Our target was a YbjN domain-containing protein from an unclassified Olsenella, and the sequence used may be just one domain of it. The site we will be looking at lay mostly on strands, with loops around them, and offered a mix of aromatic, aliphatic and charged side chains.

The target sequence: MTIKSSGATPLDGLTLGQGGTAFAPCDDDSSYAYYERAGAGCSVIYEQGDDHPYLRFSPNWMLPEGARDRRAWQRFVFGLEDDRALELRVDFSDGEVRYFYSGTPLEELDDIERSIDEGVEFVTSLYPDVVRFVGEQLAPA

The binder, a nanobody, started as: QVQLVESGGGLVQAGGSLRLSCAASGFTFPMPYLAWYRQAPGKEREWVAAILPAFNEIKYADSVKGRFTISRDNAKNTVYLQMNSLKPEDTAVYYCYVISRGGYWGQGTQVTVSA

Predicted starting complex, target first:
Amino acid sequence: MTIKSSGATPLDGLTLGQGGTAFAPCDDDSSYAYYERAGAGCSVIYEQGDDHPYLRFSPNWMLPEGARDRRAWQRFVFGLEDDRALELRVDFSDGEVRYFYSGTPLEELDDIERSIDEGVEFVTSLYPDVVRFVGEQLAPA
Amino acid sequence: QVQLVESGGGLVQAGGSLRLSCAASGFTFPMPYLAWYRQAPGKEREWVAAILPAFNEIKYADSVKGRFTISRDNAKNTVYLQMNSLKPEDTAVYYCYVISRGGYWGQGTQVTVSA
Repeated sequence: MTIKSSGATPLDGLTLGQGGTAFAPCDDDSSYAYYERAGAGCSVIYEQGDDHPYLRFSPNWMLPEGARDRRAWQRFVFGLEDDRALELRVDFSDGEVRYFYSGTPLEELDDIERSIDEGVEFVTSLYPDVVRFVGEQLAPA
Repeated sequence: QVQLVESGGGLVQAGGSLRLSCAASGFTFPMPYLAWYRQAPGKEREWVAAILPAFNEIKYADSVKGRFTISRDNAKNTVYLQMNSLKPEDTAVYYCYVISRGGYWGQGTQVTVSA
């Protein structure tokens, strides 16, 4: 079924990368797809920017209230020893974790597909570490 | 066994209001994308509004901003579209669309706005 909107991006209706749903409009200039890898989920938004498109990734992780310590989160991120982890954002009021990737200009579908796969893989590969981090924060004394 | 059932459509005069509902069942995991689409006669199906729980965002097409409100009731597993200040241009079949592990469409409900 073909979907069209007044602000549809070039990704609408396409299935890109591994394990994703077809992209669907989520704003006049943005499209959404959901990815699952090794049992971990990741939401992806493609946004048409003024200069170039942007990708945003949400791992769909909701940190429970007992695991929302800013300093503990910072130690966890630095412990990963991966500069991309510095782009993880947490809204400590509701515990939502996001990963924002602002790619350079994406001129070909292969470039977009590779960027999506790399972002999804990075985010989903962290899931075991996040589970351990949460478990350590919630463990009794 | 995934099911989406829309209701609440009908005939209404311009300037009036309608509230659409989409009852969702058969999902066993989160629904990170909840949306309404519409299709007018002779036109392609177009996006109207979406809820993106994973981003804590709600988005609307420009043509409906300020008039339509999308919402959900997690306890009832139901998505709503409140449509106010309706115009004849809003006449269409309205479809609920949900992404979970796949994309799922409802059957549609007719909305007709008379001048």

Numbering runs sequentially along each chain, not by an antibody scheme. All structures here were computed, and every verdict rests on a predicted interface rather than a measured affinity. A script chose the swaps, making each design from the running best.

## Design 1: CDR1 and CDR3

We begin with P32L + I99W, which scored below the starting nanobody. Both swaps added hydrophobic bulk to the binding loops. Neither the start nor the variant could be placed reliably on the target, so there were no contacts to explain the drop, and the start remained the running best.

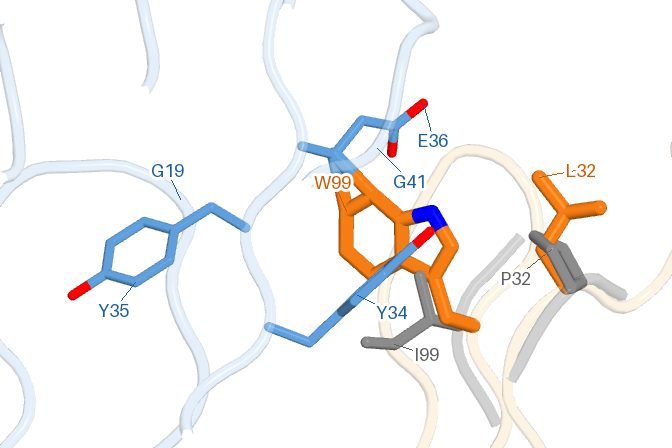
P32L + I99W near target Tyr34, Tyr35 and Glu36, with the old binder laid onto the new pose, old side chains gray, new ones orange and target residues blue. The close-ups each come from a single predicted structure, whose polar contacts are dashed; the discussion ignores those that don't recur across predictions.

## Design 2: CDR1 and CDR2

Y33F + L52I + N56R + E57R was predicted to strengthen binding greatly, and became the running best. A credible pose now emerged. The binder's Phe33 and Ile52 both rested against target Cys26 and Tyr32, with Ile52 also reaching Ile45. Binder Arg56 formed a salt bridge with target Asp94, while binder Arg57 had no stable partner. Hydrophobic packing beside a charge pair made chemical sense, but this design alone could not apportion the credit.

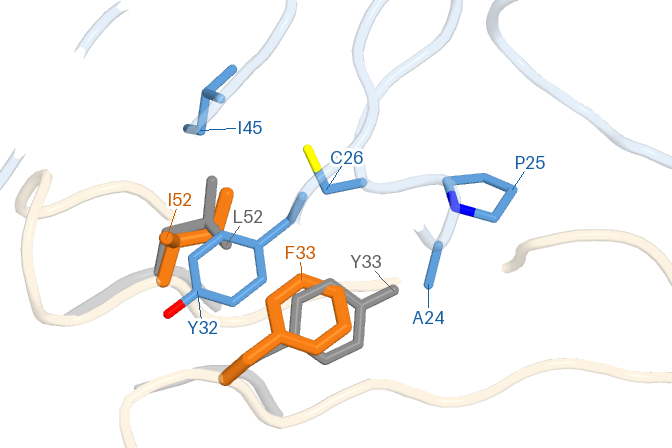
Y33F + L52I beside target Ala24, Pro25, Cys26, Tyr32 and Ile45.

## Design 3: position 33

Next came the reversal F33Y, and the modelled interaction got much weaker. Phenylalanine had packed against target Cys26 and Tyr32. Tyrosine kept Tyr32, traded Cys26 for Ala24 and Pro25, and hydrogen-bonded to the Pro25 backbone. Meanwhile, binder Tyr37 lost its own bond to that backbone, and binder Ala50 left Cys26. The added hydroxyl probably disturbed a snug arrangement, at a cost that new contacts from binder Arg57 and Lys59 did not repay. Phe33 stayed.

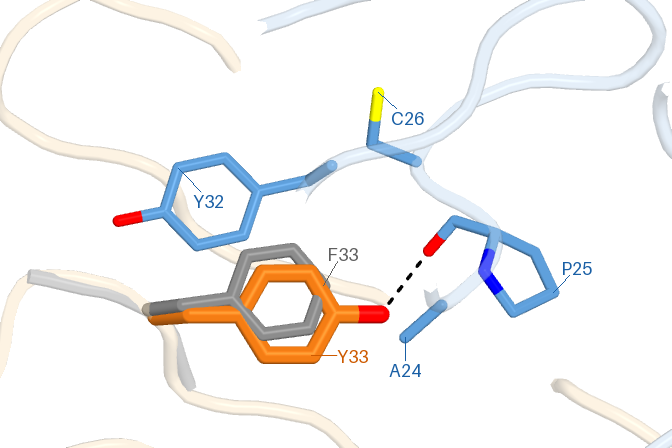
F33Y beside target Ala24, Pro25, Cys26 and Tyr32.

## Design 4: position 99

I99P, in CDR3, scored far below the running best. Isoleucine had lain against target Thr21, Tyr32 and Tyr34, and with proline the model no longer settled on a pose. Proline has less reach and restricts the backbone, either of which might have spoiled that packing. We kept Ile99.

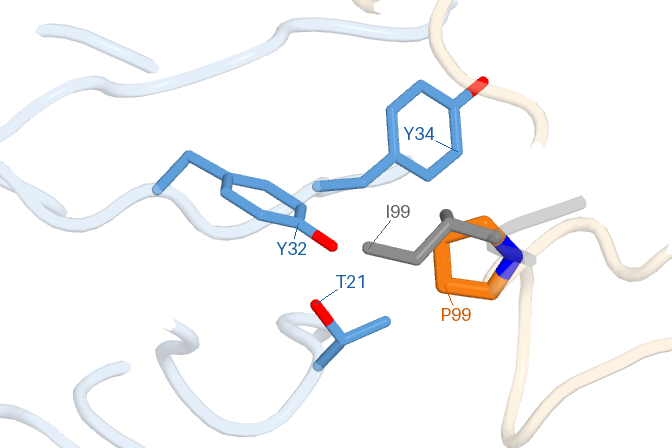
I99P with target Thr21, Tyr32 and Tyr34.

## Design 5: position 32

P32H, in CDR1, was predicted to boost binding substantially. Proline had packed on target Tyr34 and made a backbone hydrogen bond to target Tyr32. Histidine preserved both and added a hydrogen bond to Tyr34, although binder Ile52 slipped off target Ile45. A longer side chain engaging Tyr34 more fully, or a loop freed from proline, could account for the gain. His32 was carried forward.

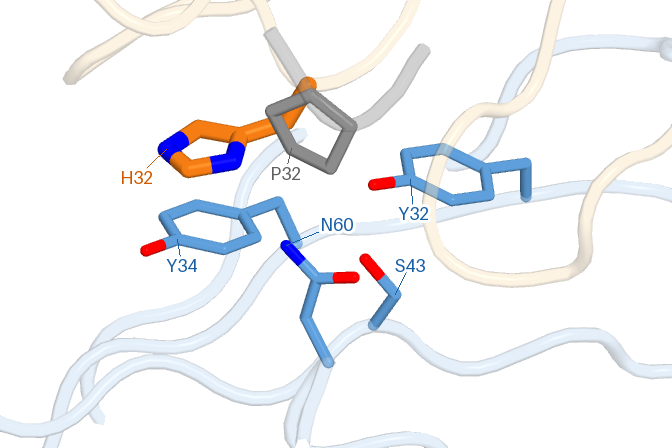
P32H among target Tyr32, Tyr34, Ser43 and Asn60.

## Design 6: position 54

With A54L in CDR2, the modelled interaction became far weaker. Alanine had touched target Asn60 while its backbone hydrogen-bonded to Ser58, and leucine retained only the Asn60 contact. Also gone were binder His32's backbone bond to target Tyr32, binder Arg56's salt bridge to target Glu96, and binder Tyr97's packing on target Ile3. Such scattered losses suggested that the extra bulk had shifted the whole nanobody. Ala54 remained.

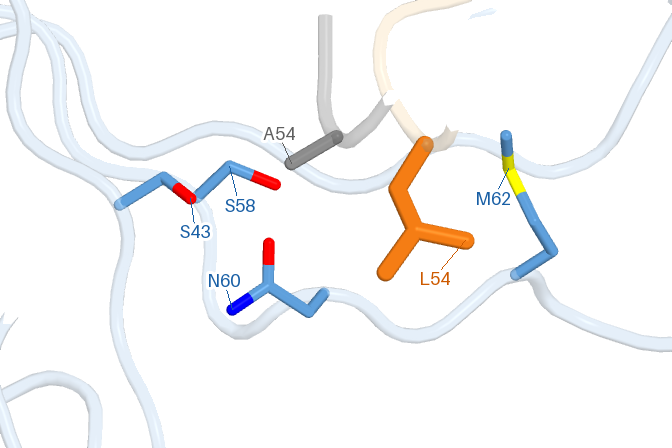
A54L with target Ser43, Ser58, Asn60 and Met62.

## Design 7: positions 101 and 103

The CDR3 pair R101D + G103M was predicted to diminish binding sharply and was dropped. Binder Arg101 had formed a salt bridge with target Glu36, whereas aspartate, sharing the glutamate's charge, found no lasting partner. Gly103 had only grazed target Thr21, and methionine packed on both Thr21 and Ala22. Binder Tyr37 also picked up target Ile3. The charge reversal was a plausible culprit, but the swaps were not separated.

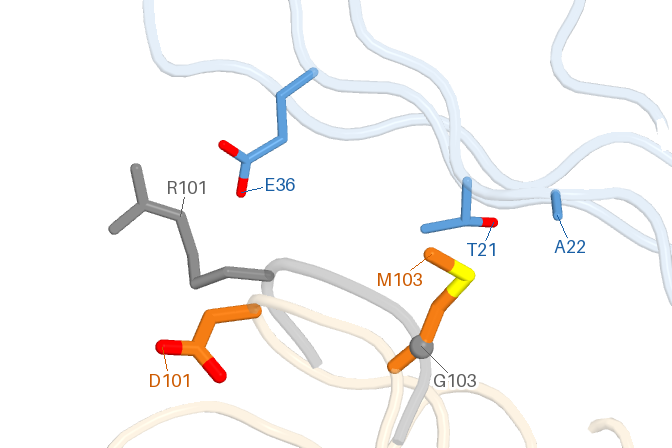
R101D + G103M near target Thr21, Ala22 and Glu36.

## Design 8: position 33 again

F33W scored well below the running best, a large drop. Phenylalanine had fitted against target Ala24, Cys26 and Tyr32, but tryptophan yielded no dependable pose. Taken with the tyrosine result, this suggested a space that suited a plain phenyl ring and little more. Phe33 stayed.

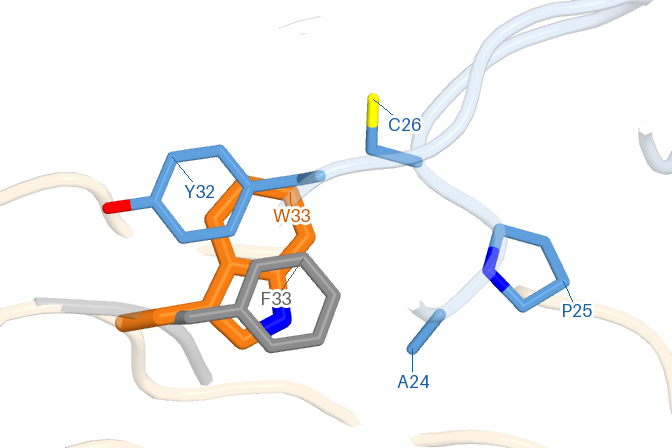
F33W next to target Ala24, Pro25, Cys26 and Tyr32.

## Design 9: across the CDRs

For H32Y + F55Y + Y97W + S100M, the modelled interaction got much weaker, and the pose became uncertain. Beforehand, binder His32 had bonded to target Tyr32 and Tyr34, and binder Phe55 had nestled among target Ser43, Ile45, Arg56, Phe57 and Ser58. Binder Tyr97 had covered target Ile3 and Ala24, while binder Ser100 just brushed Tyr34. Every swap enlarged a side chain, so crowding was possible, but none could be singled out. All were discarded.

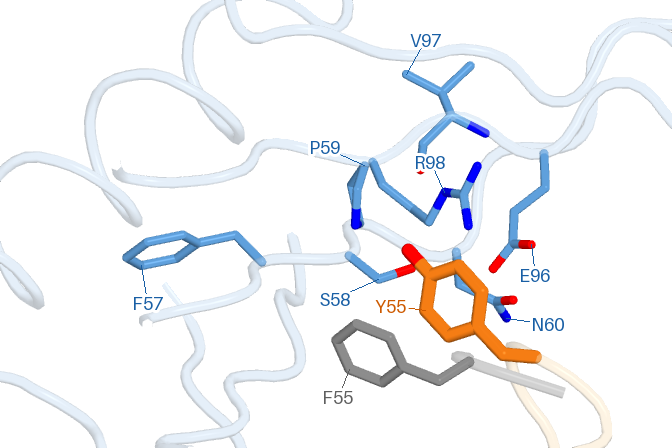
F55Y near target Phe57, Ser58, Glu96 and Arg98, with the variant laid onto the earlier design's pose.

## Design 10: position 103

G103F was predicted to weaken binding greatly. Glycine had made only glancing contact with target Thr21, yet replacing it left no trustworthy pose. There may have been no room for a rigid ring, or CDR3 may have needed glycine's backbone freedom. We kept Gly103.

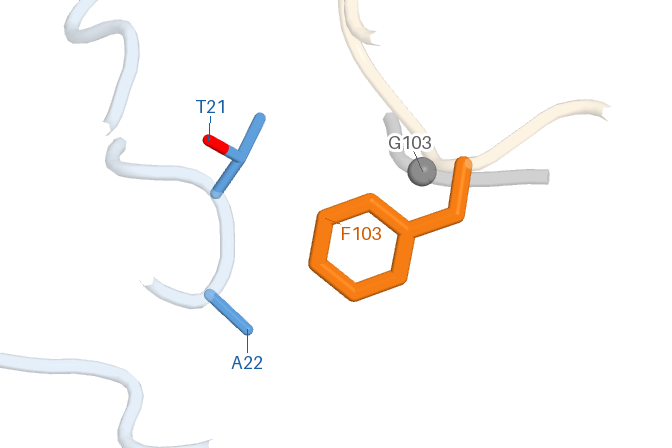
G103F beside target Thr21 and Ala22.

## Design 11: position 53

P53F, in CDR2, scored above the running best and replaced it. Proline had made no consistent contact, whereas phenylalanine packed against target Met62, a good partner for an aromatic ring. Nearby, binder Phe55 left target Ser43 but gained packing on Arg98 and a backbone hydrogen bond to Glu96. Binder His32 and Ala54 lost their backbone bonds to the target, so those were apparently expendable when the loop found other support.

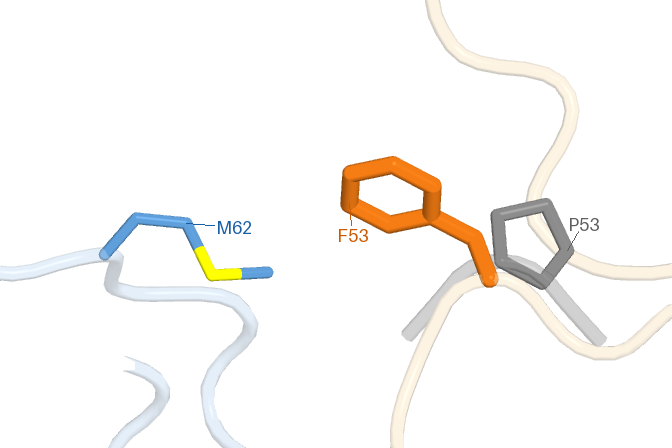
P53F with target Met62.

## Design 12: positions 53 and 99

F53W + I99L was predicted to diminish binding severely. The binder's Phe53 had rested on target Met62, and its Ile99 on target Thr21, Tyr32 and Tyr34. Afterwards the complex could not be modelled with confidence. Both swaps preserved hydrophobic character, so size or branching may have mattered, though we could not tell at which position. Neither was kept.

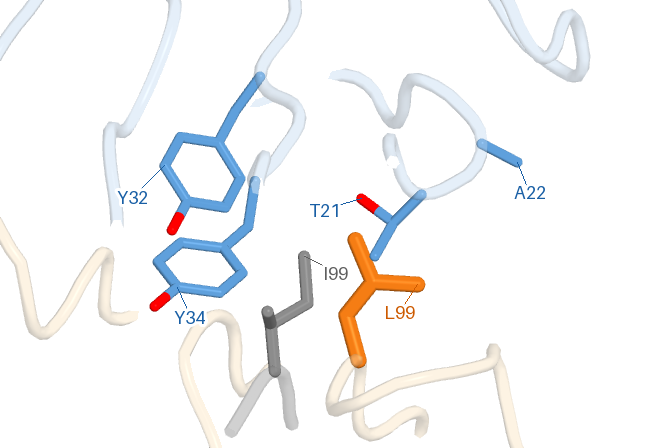
The I99L swap with target Thr21, Ala22, Tyr32 and Tyr34.

## Design 13: positions 32 and 34

With H32M + L34I in CDR1, the modelled interaction got stronger, and both swaps were carried forward. Histidine had packed on target Tyr34 and hydrogen-bonded to it. Methionine gave up the bond, kept the packing and extended to target Asn60, suggesting that reach mattered more here than polarity. Binder residue 34 had no steady contact as either leucine or isoleucine, but it might have contributed by shaping the loop.

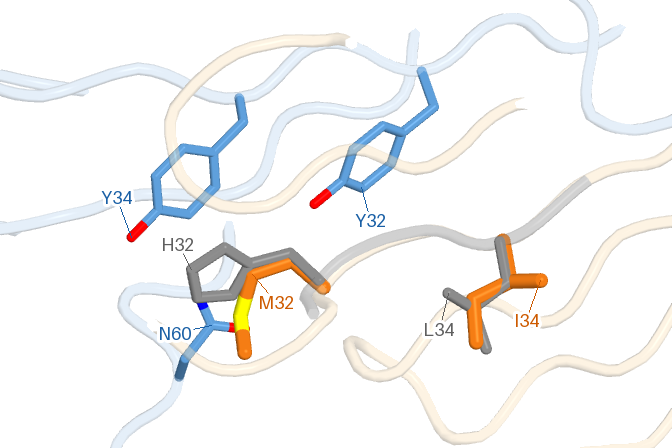
H32M + L34I near target Tyr32, Tyr34 and Asn60.

## Design 14: positions 50 and 55

A50I + F55S, in CDR2, scored far below the running best and was set aside. Binder Ala50 had sat against target Cys26. Binder Phe55 had packed among target Ile45, Arg56, Phe57, Ser58, Arg98 and Phe100, with its backbone bonded to Glu96. No convincing pose survived. Serine could hardly have filled the ring's place, and isoleucine may have crowded Cys26, so either swap could have been responsible.

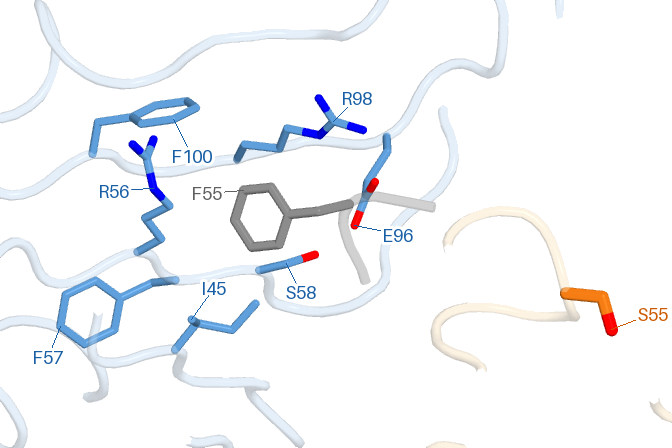
F55S among target Ile45, Arg56, Phe57, Ser58, Arg98 and Phe100, with the variant laid onto the earlier design's pose.

## Design 15: positions 29 and 53

F29L + F53N was predicted to weaken binding. In CDR1, Phe29 had packed on target Tyr34, a contact leucine did not sustain. In CDR2, Phe53 had covered target Asn60 and Met62, while asparagine merely skimmed Asn60. Binder Met32 lost touch with Asn60 too. Removing the rings probably thinned the packing along this edge, and the running best kept both.

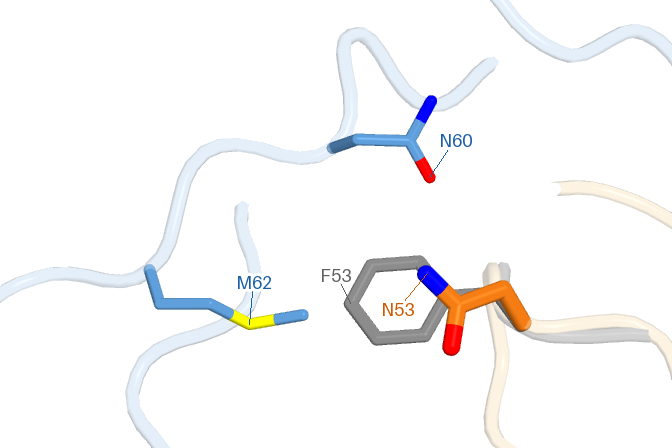
The F53N swap beside target Asn60 and Met62.

## What the target wanted

The best overall was design 13, which scored far above the start and had a confidently predicted interface. It carried P32M + Y33F + L34I + L52I + P53F + N56R + E57R.

Its sequence: QVQLVESGGGLVQAGGSLRLSCAASGFTFPMMFIAWYRQAPGKEREWVAAIIFAFRRIKYADSVKGRFTISRDNAKNTVYLQMNSLKPEDTAVYYCYVISRGGYWGQGTQVTVSA

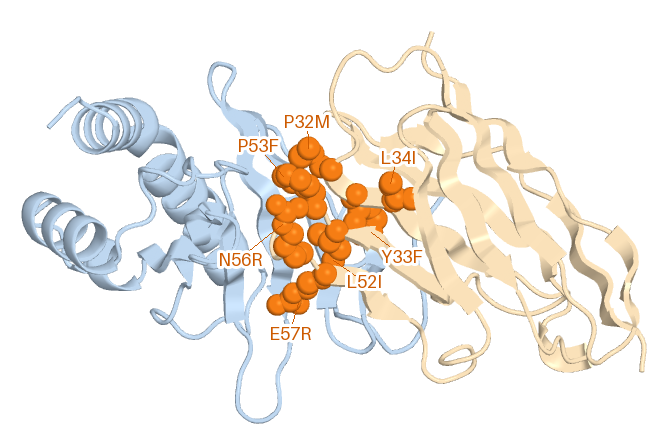
The final complex, with the target pale blue, the binder pale orange and side chains that differ from the start as orange spheres.

So what did the predictions favor? Chiefly, closely fitted hydrophobic side chains. Binder Phe33, Ala50 and Ile52 gathered around target Cys26, while binder Phe29, Met32 and Ile99 packed on target Tyr34. Binder Phe53 covered target Met62, and binder Phe55 lay in the patch around target Ile45, Phe57 and Phe100. The framework joined in, with Tyr37 and Trp47 against target Pro25.

Around that core, the models favored positive charges facing the target's acids. Binder Arg56 paired with Asp94, Arg57 with Glu47, Lys59 with Asp27, and Arg101 with Glu36, though none was tested alone. Like charges still lay close where binder Arg57 approached target Arg56 and binder Asp62 approached target Asp28.

The clearest things to avoid, on these predictions, were tyrosine or tryptophan at binder position 33, leucine at 54, proline at 99 and phenylalanine at 103. Combined swaps also argued, less directly, against an acid at 101 and against giving up phenylalanine at 29, 53 or 55. Added bulk was favored where it reached unused surface, as at 53, and disfavored where the fit already seemed tight.